The binder covers a patch of the chemotaxis protein CheW where an exposed, largely hydrophobic loop runs beside several β-strands, with polar and charged side chains around the rim. The starting design is a 90-residue minibinder.

Target sequence: MAELLLIVTLGGRRIAIDAAEVESVVEMEGLVPIPRGAPHIAGLTALRSRVLTVIDCHKSLGIAPPETECRDAIVVVRDGHPYALRVEAVEDVVEASADPAPLPARLAGGWRRAGRSMVEAEGRLLLLLDTASLIAGPDLAEAA

Starting binder: MENIDELIEKFIKLLEKPFSESDGEEAFIVYNDDGSVYIYPEGNDEALELASIDMIIEFLRQFARNYEKIGDKELSKKFLELLKLFKKNQ

Predicted complex (target, then binder):
Amino acid sequence: MAELLLIVTLGGRRIAIDAAEVESVVEMEGLVPIPRGAPHIAGLTALRSRVLTVIDCHKSLGIAPPETECRDAIVVVRDGHPYALRVEAVEDVVEASADPAPLPARLAGGWRRAGRSMVEAEGRLLLLLDTASLIAGPDLAEAA
Amino acid sequence: MENIDELIEKFIKLLEKPFSESDGEEAFIVYNDDGSVYIYPEGNDEALELASIDMIIEFLRQFARNYEKIGDKELSKKFLELLKLFKKNQ
Repeated sequence: MAELLLIVTLGGRRIAIDAAEVESVVEMEGLVPIPRGAPHIAGLTALRSRVLTVIDCHKSLGIAPPETECRDAIVVVRDGHPYALRVEAVEDVVEASADPAPLPARLAGGWRRAGRSMVEAEGRLLLLLDTASLIAGPDLAEAA
Repeated sequence: MENIDELIEKFIKLLEKPFSESDGEEAFIVYNDDGSVYIYPEGNDEALELASIDMIIEFLRQFARNYEKIGDKELSKKFLELLKLFKKNQ
């Protein structure tokens, strides 16, 4: 159960990320694509002395791209590798106010794949996304 | 043993190849007098700066890892081989 939640905007919706998974919040500047890379891998960026793999969360979720380019990202380290997960906006860190609840029956594929549970914070019911699933993206390992 | 200028030339050529093969993607790479490398992706407003040899090594590692992930082991190995040459030059 996540005690602290980072609230971000994806697909025009407020969603929750377990704050314990987030190293930092950054504004991205430069990006170099990886030609022929997986669709949800936007490319590489540099931040100080680190090179990060940038995740296009819209493509990972299979949802329409944002109207304007996303420059905000959350930094997640997984298996020793830093990732920048691009989001539309980063809001605040809030406390979860109830036990997690099951995912709704009517979630579209990407949201269901990456969704962990519903959580409640500040009187709102929010989808909690799993950063590992966002990083992995759809169907990468089974591509022929 | 190759000097750093020769390694940077190899880096530029290796990086340019997948861009030239991926219709509509290009990158312009500048090696500066202070030892930094700037990568300007096609039509992009800002360069990605690799400020040191260590960052070049990490960039190569991440490219290799991502090509391995999609199953292009041959290209992944080329990036890893160049990475090793940069490490020897440190």

The target loop presents Val32, Pro33, Ile34 and Pro35, flanked by Glu29 and Arg36, while its strands supply Leu44, Ala46, Val51, His81 and Tyr83. The binder meets this surface mainly with its first two helices and two strands. All structures and binding effects described here come from computation, not measurement.

Each trial makes swaps in the binder and is compared with the working design, the best so far.

## Trial 1: Pro18 and Glu25

Changing proline 18 to valine and glutamate 25 to phenylalanine is expected to enhance affinity. In the first helix, Val18 rests on target Pro35 as the proline did. Loop residue 25 goes from grazing target Pro33 and Pro35 to packing against both. Aromatic rings pair well with prolines, a plausible source of the gain, though the swaps are not tested separately. Both enter the working design.

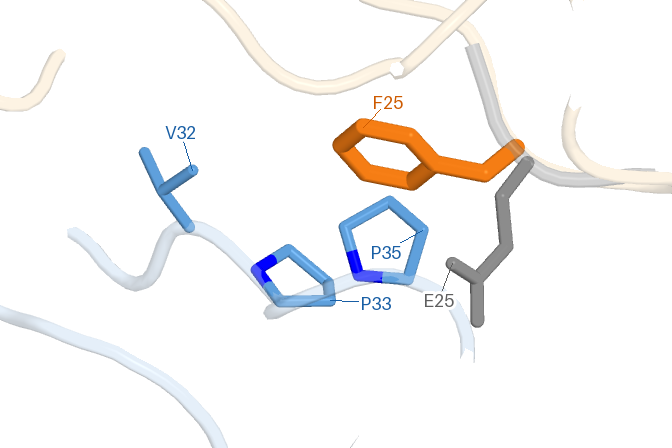
Glutamate 25 (old side chain, gray) to phenylalanine (new, orange), with target Val32, Pro33 and Pro35 in blue. These views use one predicted model apiece and draw its polar contacts as dashes; the text follows the consensus of the predictions, so the two can differ.

## Trial 2: Phe25 and Glu46

With phenylalanine 25 to glutamine and glutamate 46 to lysine, expected affinity is about unchanged. Gln25 only brushes target Pro33, and Lys46, in a loop, stays against target Glu29 but loses the salt bridge to target Arg71. New contacts from binder Phe19 to target Pro33 and binder Glu58 to target His81 may compensate. Neither swap is kept.

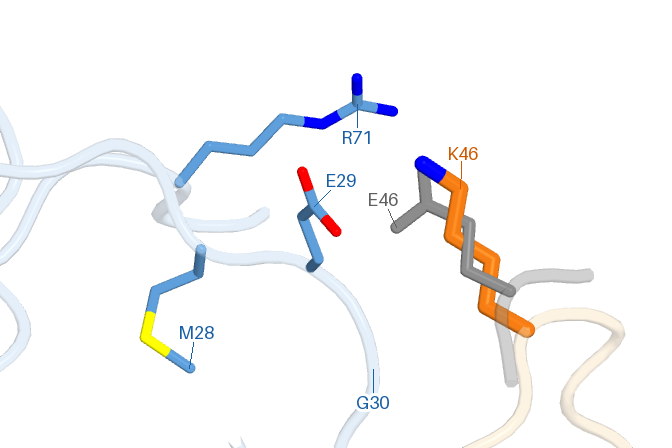
Glutamate 46 to lysine, near target Glu29, Gly30 and Arg71.

## Trial 3: Phe19 and Phe25

Swapping phenylalanine 19 to valine and phenylalanine 25 to leucine is expected to give a much weaker binder. Leu25 still covers target Pro33 and Pro35. Valine, however, has no lasting contact where Phe19 reaches from the first helix to target Val32 and Pro35. That lost reach is the likelier cause, and both phenylalanines stay.

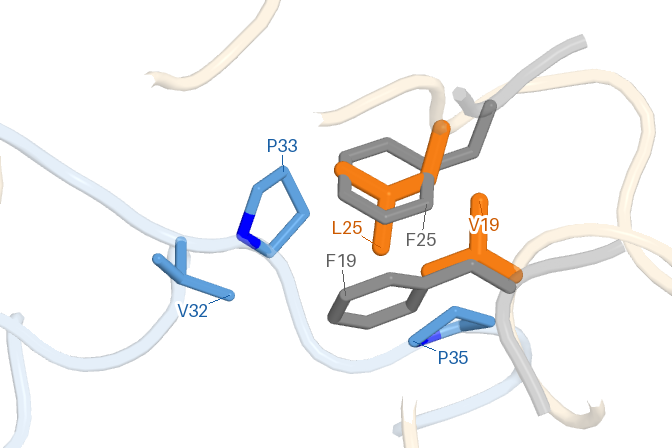
Phenylalanine 19 to valine and phenylalanine 25 to leucine, with target Val32, Pro33 and Pro35.

## Trial 4: Leu48 and Arg61

Leucine 48 to histidine, together with arginine 61 to leucine, is expected to reduce affinity sharply. The variant has no reliably predicted placement, so only the old contacts offer clues. Leu48, on the third strand, nestles against target Val32, Leu44, Thr45 and Ala46, whereas Arg61 merely skims target His81. A polar ring may be unwelcome in that hydrophobic site.

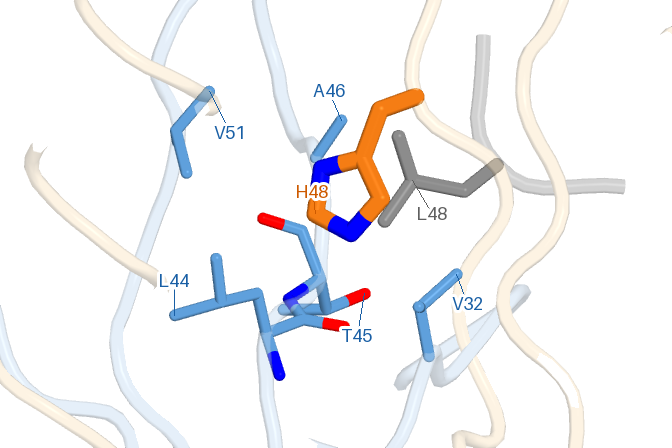
Leucine 48 to histidine, with the variant laid onto the earlier pose beside target Val32, Leu44, Thr45 and Ala46.

## Trial 5: Glu58 and Phe59

Glutamate 58 to glycine and phenylalanine 59 to methionine leave expected affinity roughly level. Both sit in the second helix. Gly58 nearly loses hold of target Val51, while Met59 keeps that contact but gives up target Leu44. Added packing on the target loop, including binder Phe25 on target Val32, may offset this. The working design stands.

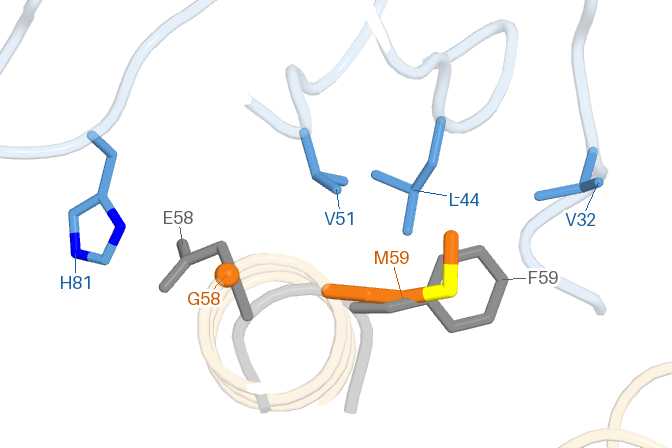
Glutamate 58 to glycine and phenylalanine 59 to methionine, near target Leu44 and Val51.

## Trial 6: Met55 and Glu58

The variant with methionine 55 to alanine and glutamate 58 to lysine is expected to be a far weaker binder. Met55, in the second helix, lies across target Ser49, Arg50 and Val51, which alanine is too short to cover. Lys58 gains a hydrogen bond to the backbone of target Ser49, but binder Gln62 and Arg65 lose theirs to target His81 and Tyr83. The losses appear to dominate.

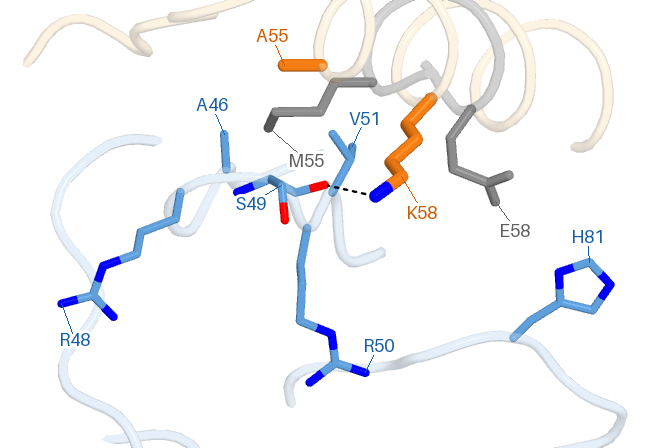
Methionine 55 to alanine and glutamate 58 to lysine, beside target Ser49, Arg50 and Val51.

## Trial 7: Pro41 and Glu58

Proline 41 to isoleucine, paired with glutamate 58 to glutamine, is expected to make a stronger binder. On the second strand, Ile41 extends the packing from target Val32 to Pro33. Gln58 hydrogen-bonds to the backbone of target Ser49 and Val51; unlike a carboxylate, its amide can both donate and accept. Binder Asn44 also gains a bond to the backbone of target Leu31. Either swap could be responsible, and both join the working design.

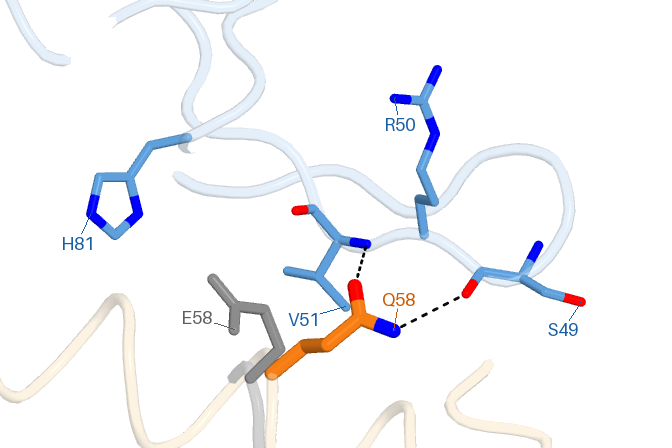
Glutamate 58 to glutamine, with target Ser49, Arg50 and Val51.

## Trial 8: Glu49 and Met55

A large reduction in affinity is expected from glutamate 49 to aspartate and methionine 55 to phenylalanine. Asp49, on the third strand, loses a faint touch on target Ala46. Phe55 adds that residue to its packing on target Ser49 and Val51, yet binder Leu48, Gln62 and Phe63 each shed contact. The rigid ring may disturb its neighbors' fit.

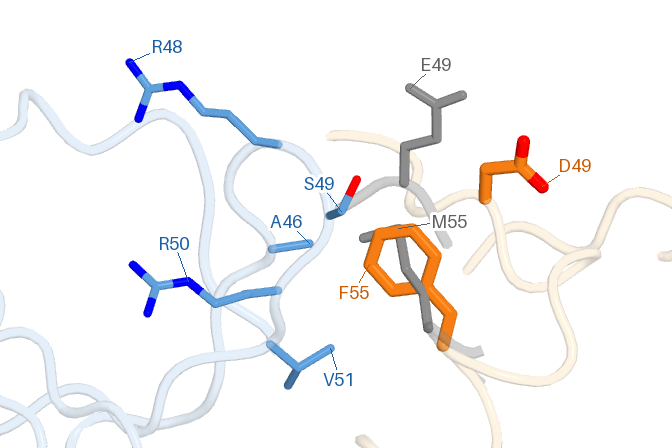
Methionine 55 to phenylalanine and glutamate 49 to aspartate, near target Ala46, Ser49 and Val51.

## Trial 9: Leu48 and Asp72

Leucine 48 to phenylalanine plus aspartate 72 to glutamate is expected to yield a much weaker binder. Loop residue 72 keeps its salt bridge to target Arg36. Phe48 spreads onto target Leu31 and Leu44, but hydrogen bonds from binder Asn44 to target Leu31 and binder Gln62 to target His81 vanish. As with histidine, a ring may fit this site poorly.

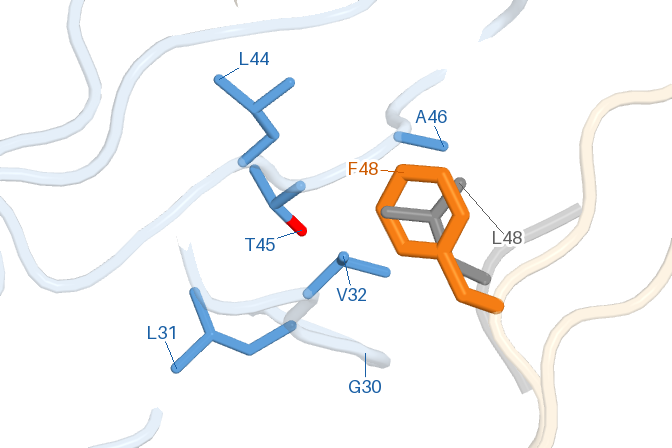
Leucine 48 to phenylalanine, among target Leu31, Val32, Leu44, Thr45 and Ala46.

## Trial 10: Glu46 and Tyr67

Changing glutamate 46 to arginine and tyrosine 67 to isoleucine is expected to reduce affinity. Arg46 turns a like-charge encounter with target Glu29 into a salt bridge. In the second helix, though, Ile67 retains only target Ile34, losing the tyrosine's packing and backbone hydrogen bond at target Pro35. That loss seems to outweigh the charge pairing.

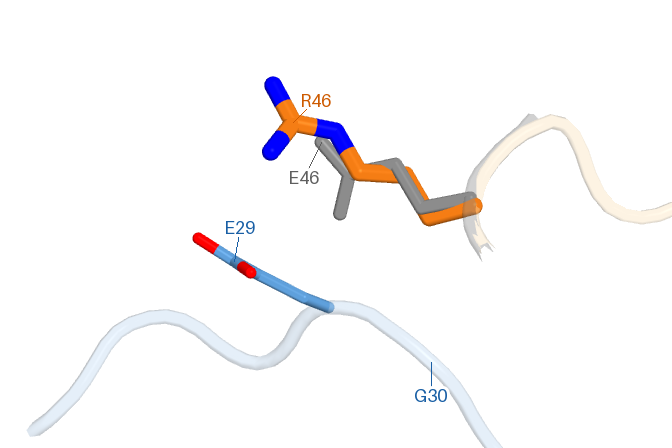
Glutamate 46 to arginine, beside target Glu29 and Gly30.

## Trial 11: Met55 and Gln62

With methionine 55 to asparagine and glutamine 62 to isoleucine, the design is expected to be a far weaker binder. Asn55 no longer covers target Ser49. Ile62, in the second helix, packs on target Leu44 and Val51 but cannot reproduce glutamine's hydrogen bonds to target Thr53 and His81. Stranding those polar partners is probably costly.

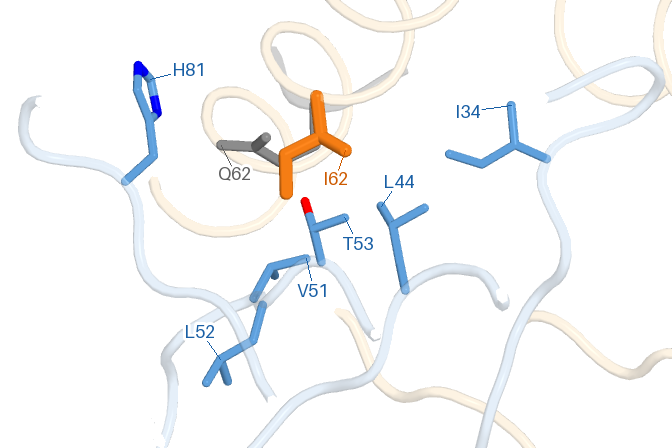
Glutamine 62 to isoleucine, with target Leu44, Val51, Thr53 and His81.

## Trial 12: Glu46 and Arg65

Glutamate 46 to alanine and arginine 65 to threonine are together expected to reduce affinity. Ala46 removes the repulsion from target Glu29, along with most of the contact. Arg65 stretches from the second helix to hydrogen-bond with target His81 and Tyr83, and threonine falls short of both, which likely matters more.

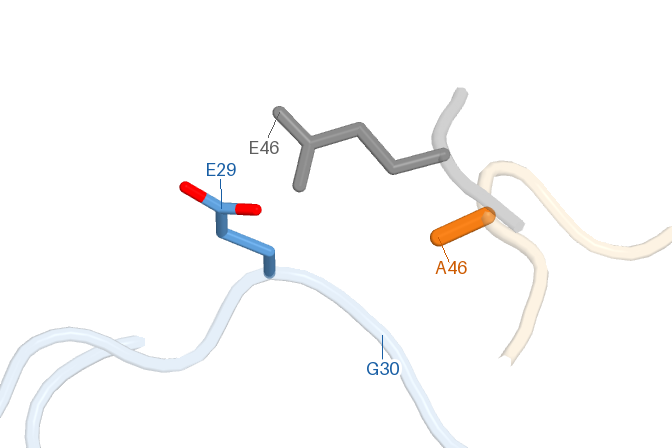
Glutamate 46 to alanine, next to target Glu29 and Gly30.

## Trial 13: Glu21 and Gln58

A weaker binder is expected from glutamate 21 to tyrosine and glutamine 58 to tryptophan. Tyr21, in the first helix, leans more firmly on target Arg36, and Trp58 extends to target Pro82. However, the glutamine's backbone bonds to target Ser49 and Val51 disappear, and the added bulk apparently does not repay the change.

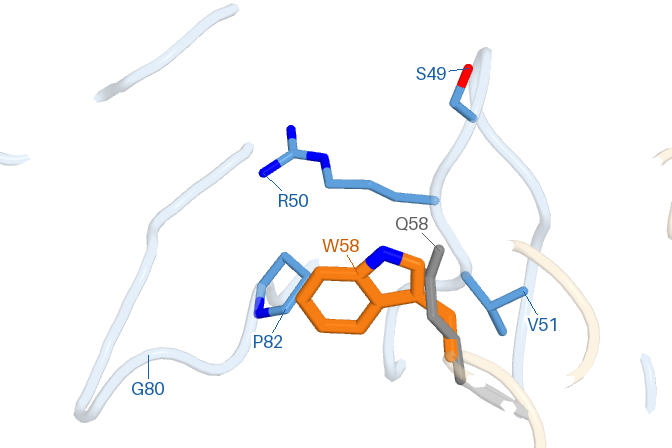
Glutamine 58 to tryptophan, near target Ser49, Arg50, Val51 and Pro82.

## Trial 14: Tyr67 and Leu75

Tyrosine 67 to phenylalanine, combined with leucine 75 to lysine, is expected to reduce affinity. Lacking the hydroxyl, Phe67 cannot bond to the backbone of target Pro35 and only grazes the loop. Lys75, in the third helix, brings positive charge close to target Arg36. Either could hurt, although trial 10 also points to the tyrosine's value.

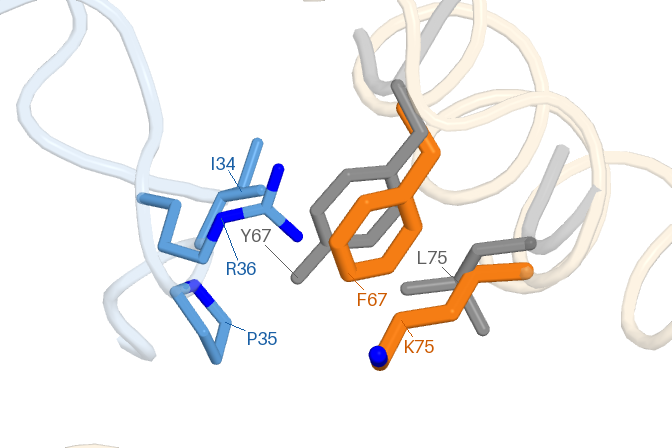
Tyrosine 67 to phenylalanine and leucine 75 to lysine, with target Ile34, Pro35 and Arg36.

## Trial 15: Glu46 and Phe59

Expected affinity falls steeply with glutamate 46 to aspartate and phenylalanine 59 to tyrosine. Asp46 shifts from target Glu29 to Gly30. Tyr59 loses target Leu44, and binder Ile39 and Ile41 part from target Val32. Methionine also gave up target Leu44 without a net penalty, so the trouble may instead be a hydroxyl in hydrophobic surroundings.

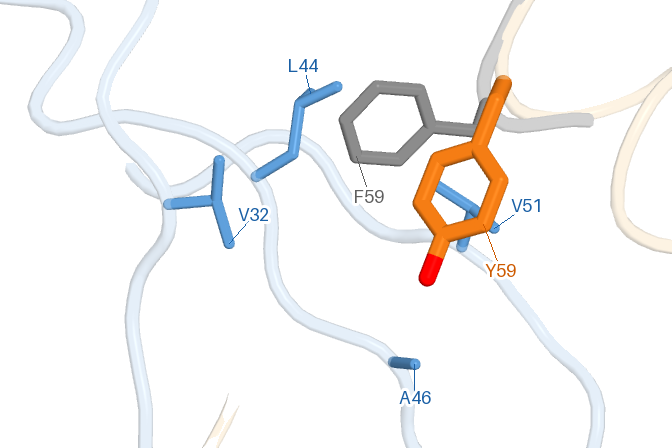
Phenylalanine 59 to tyrosine, among target Val32, Leu44, Ala46 and Val51.

## Trial 16: Glu46 and Gln58

Swapping glutamate 46 to tyrosine and glutamine 58 to threonine is expected to have little effect on affinity. Tyr46 leaves target Glu29 to lie along target Leu31, Val32 and Pro33. Thr58 still touches target Val51 but forfeits the backbone hydrogen bonds. Gain and loss may cancel, and the pair is set aside.

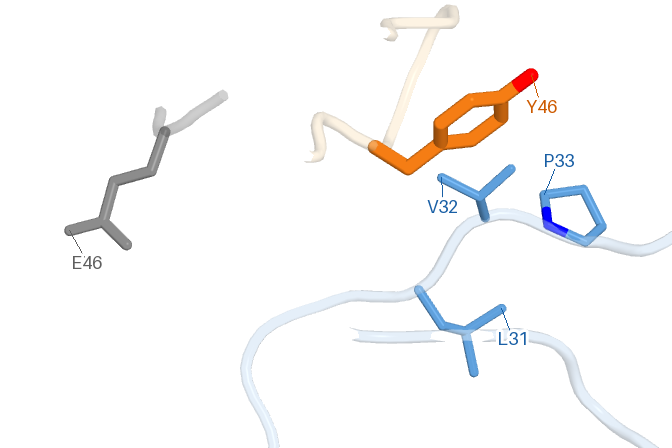
Glutamate 46 to tyrosine, with the old binder laid onto the new pose beside target Leu31, Val32 and Pro33.

## Trial 17: Glu46 and Leu75

Glutamate 46 to glutamine and leucine 75 to methionine give a binder of about the same expected strength. Gln46 contacts target Glu29 without repulsion, and Met75 skims target Arg36 as leucine does. The like-charge pair therefore seems to cost little, and the working design is unchanged.

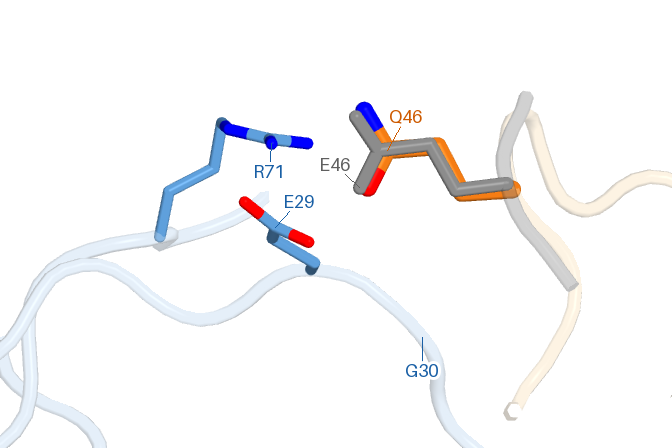
Glutamate 46 to glutamine, near target Glu29, Gly30 and Arg71.

## Trial 18: Met55 and Gln62

Methionine 55 to histidine with glutamine 62 to leucine is expected to produce a weaker binder. His55 preserves the packing on target Ser49 and Val51 and bonds to the backbone of target Arg48. Leu62, like isoleucine, abandons the hydrogen bonds to target Thr53 and His81, making it the more probable cause.

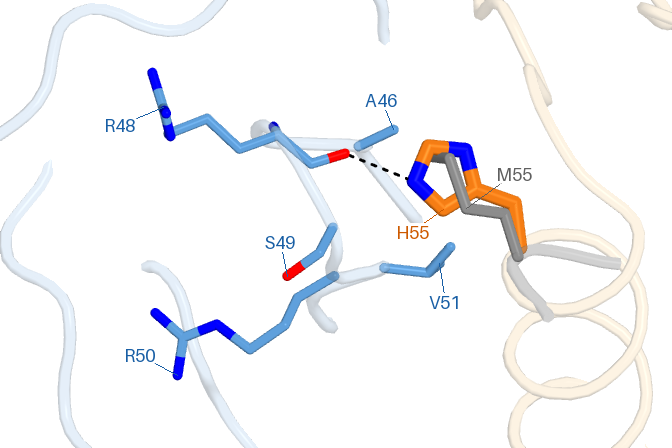
Methionine 55 to histidine, with target Arg48, Ser49 and Val51.

## Trial 19: Met55 and Asp72

Methionine 55 to arginine and aspartate 72 to glycine are expected to reduce affinity greatly. No trustworthy arrangement of the complex emerges, so the explanation is tentative. Glycine cannot form the salt bridge to target Arg36, and arginine would bring positive charge near target Arg48 and Arg50.

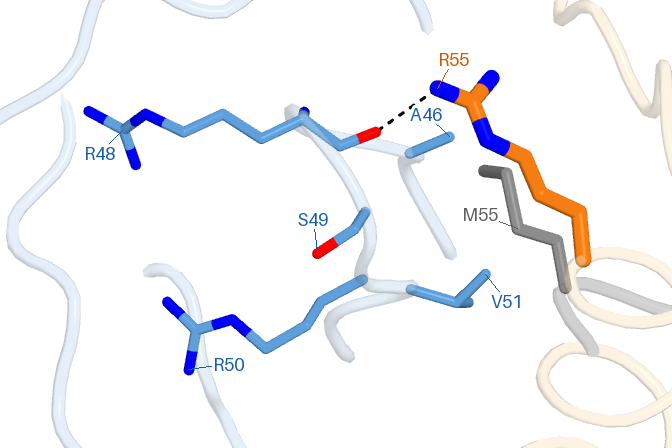
Methionine 55 to arginine, near target Arg48, Ser49, Arg50 and Val51.

## What the target wants

The best design is the working design from trial 7, carrying Val18, Phe25, Ile41 and Gln58. Its interface is confidently predicted, and it is expected to be a much stronger binder than the start.

Final binder: MENIDELIEKFIKLLEKVFSESDGFEAFIVYNDDGSVYIYIEGNDEALELASIDMIIQFLRQFARNYEKIGDKELSKKFLELLKLFKKNQ

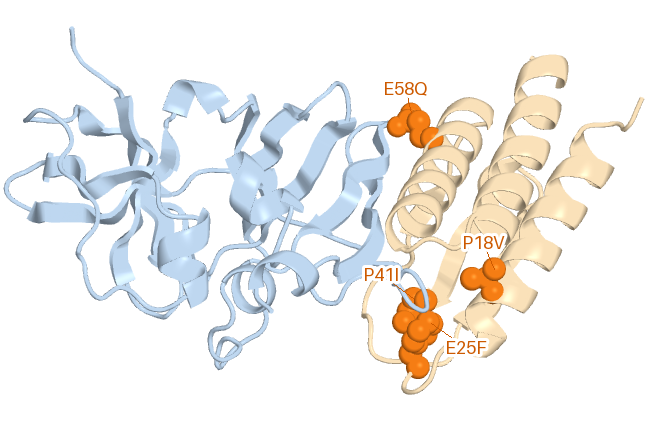
The final complex, with the target pale blue, the binder pale orange and side chains that differ from the start as orange spheres.

Because the swaps come in pairs, preferences at single positions remain inferences. The predictions favor hydrophobic cover for the target loop from Val32 to Pro35, supplied by binder Val18, Phe19, Phe25, Ile39, Ile41 and Phe63, with a large side chain especially useful at 19. Over the target strands, they favor leucine at binder position 48, flexible methionine at 55, and phenylalanine or perhaps methionine at 59.

Around this center, they favor polar side chains that reach specific partners: binder Gln58 to the backbone of target Ser49 and Val51, Gln62 to target Thr53 and His81, Arg65 to target His81 and Tyr83, Tyr67 to the backbone of target Pro35, and an acid at 72 to target Arg36. Binder position 46 accepts several chemistries, with no clear predicted gain from relieving its charge.

The predictions argue against rings at binder positions 48 and 55, a hydroxyl at 59, hydrophobic replacements for Gln62 or Tyr67, shorter side chains at 19, 55 or 65, and positive charge beside the target's arginines.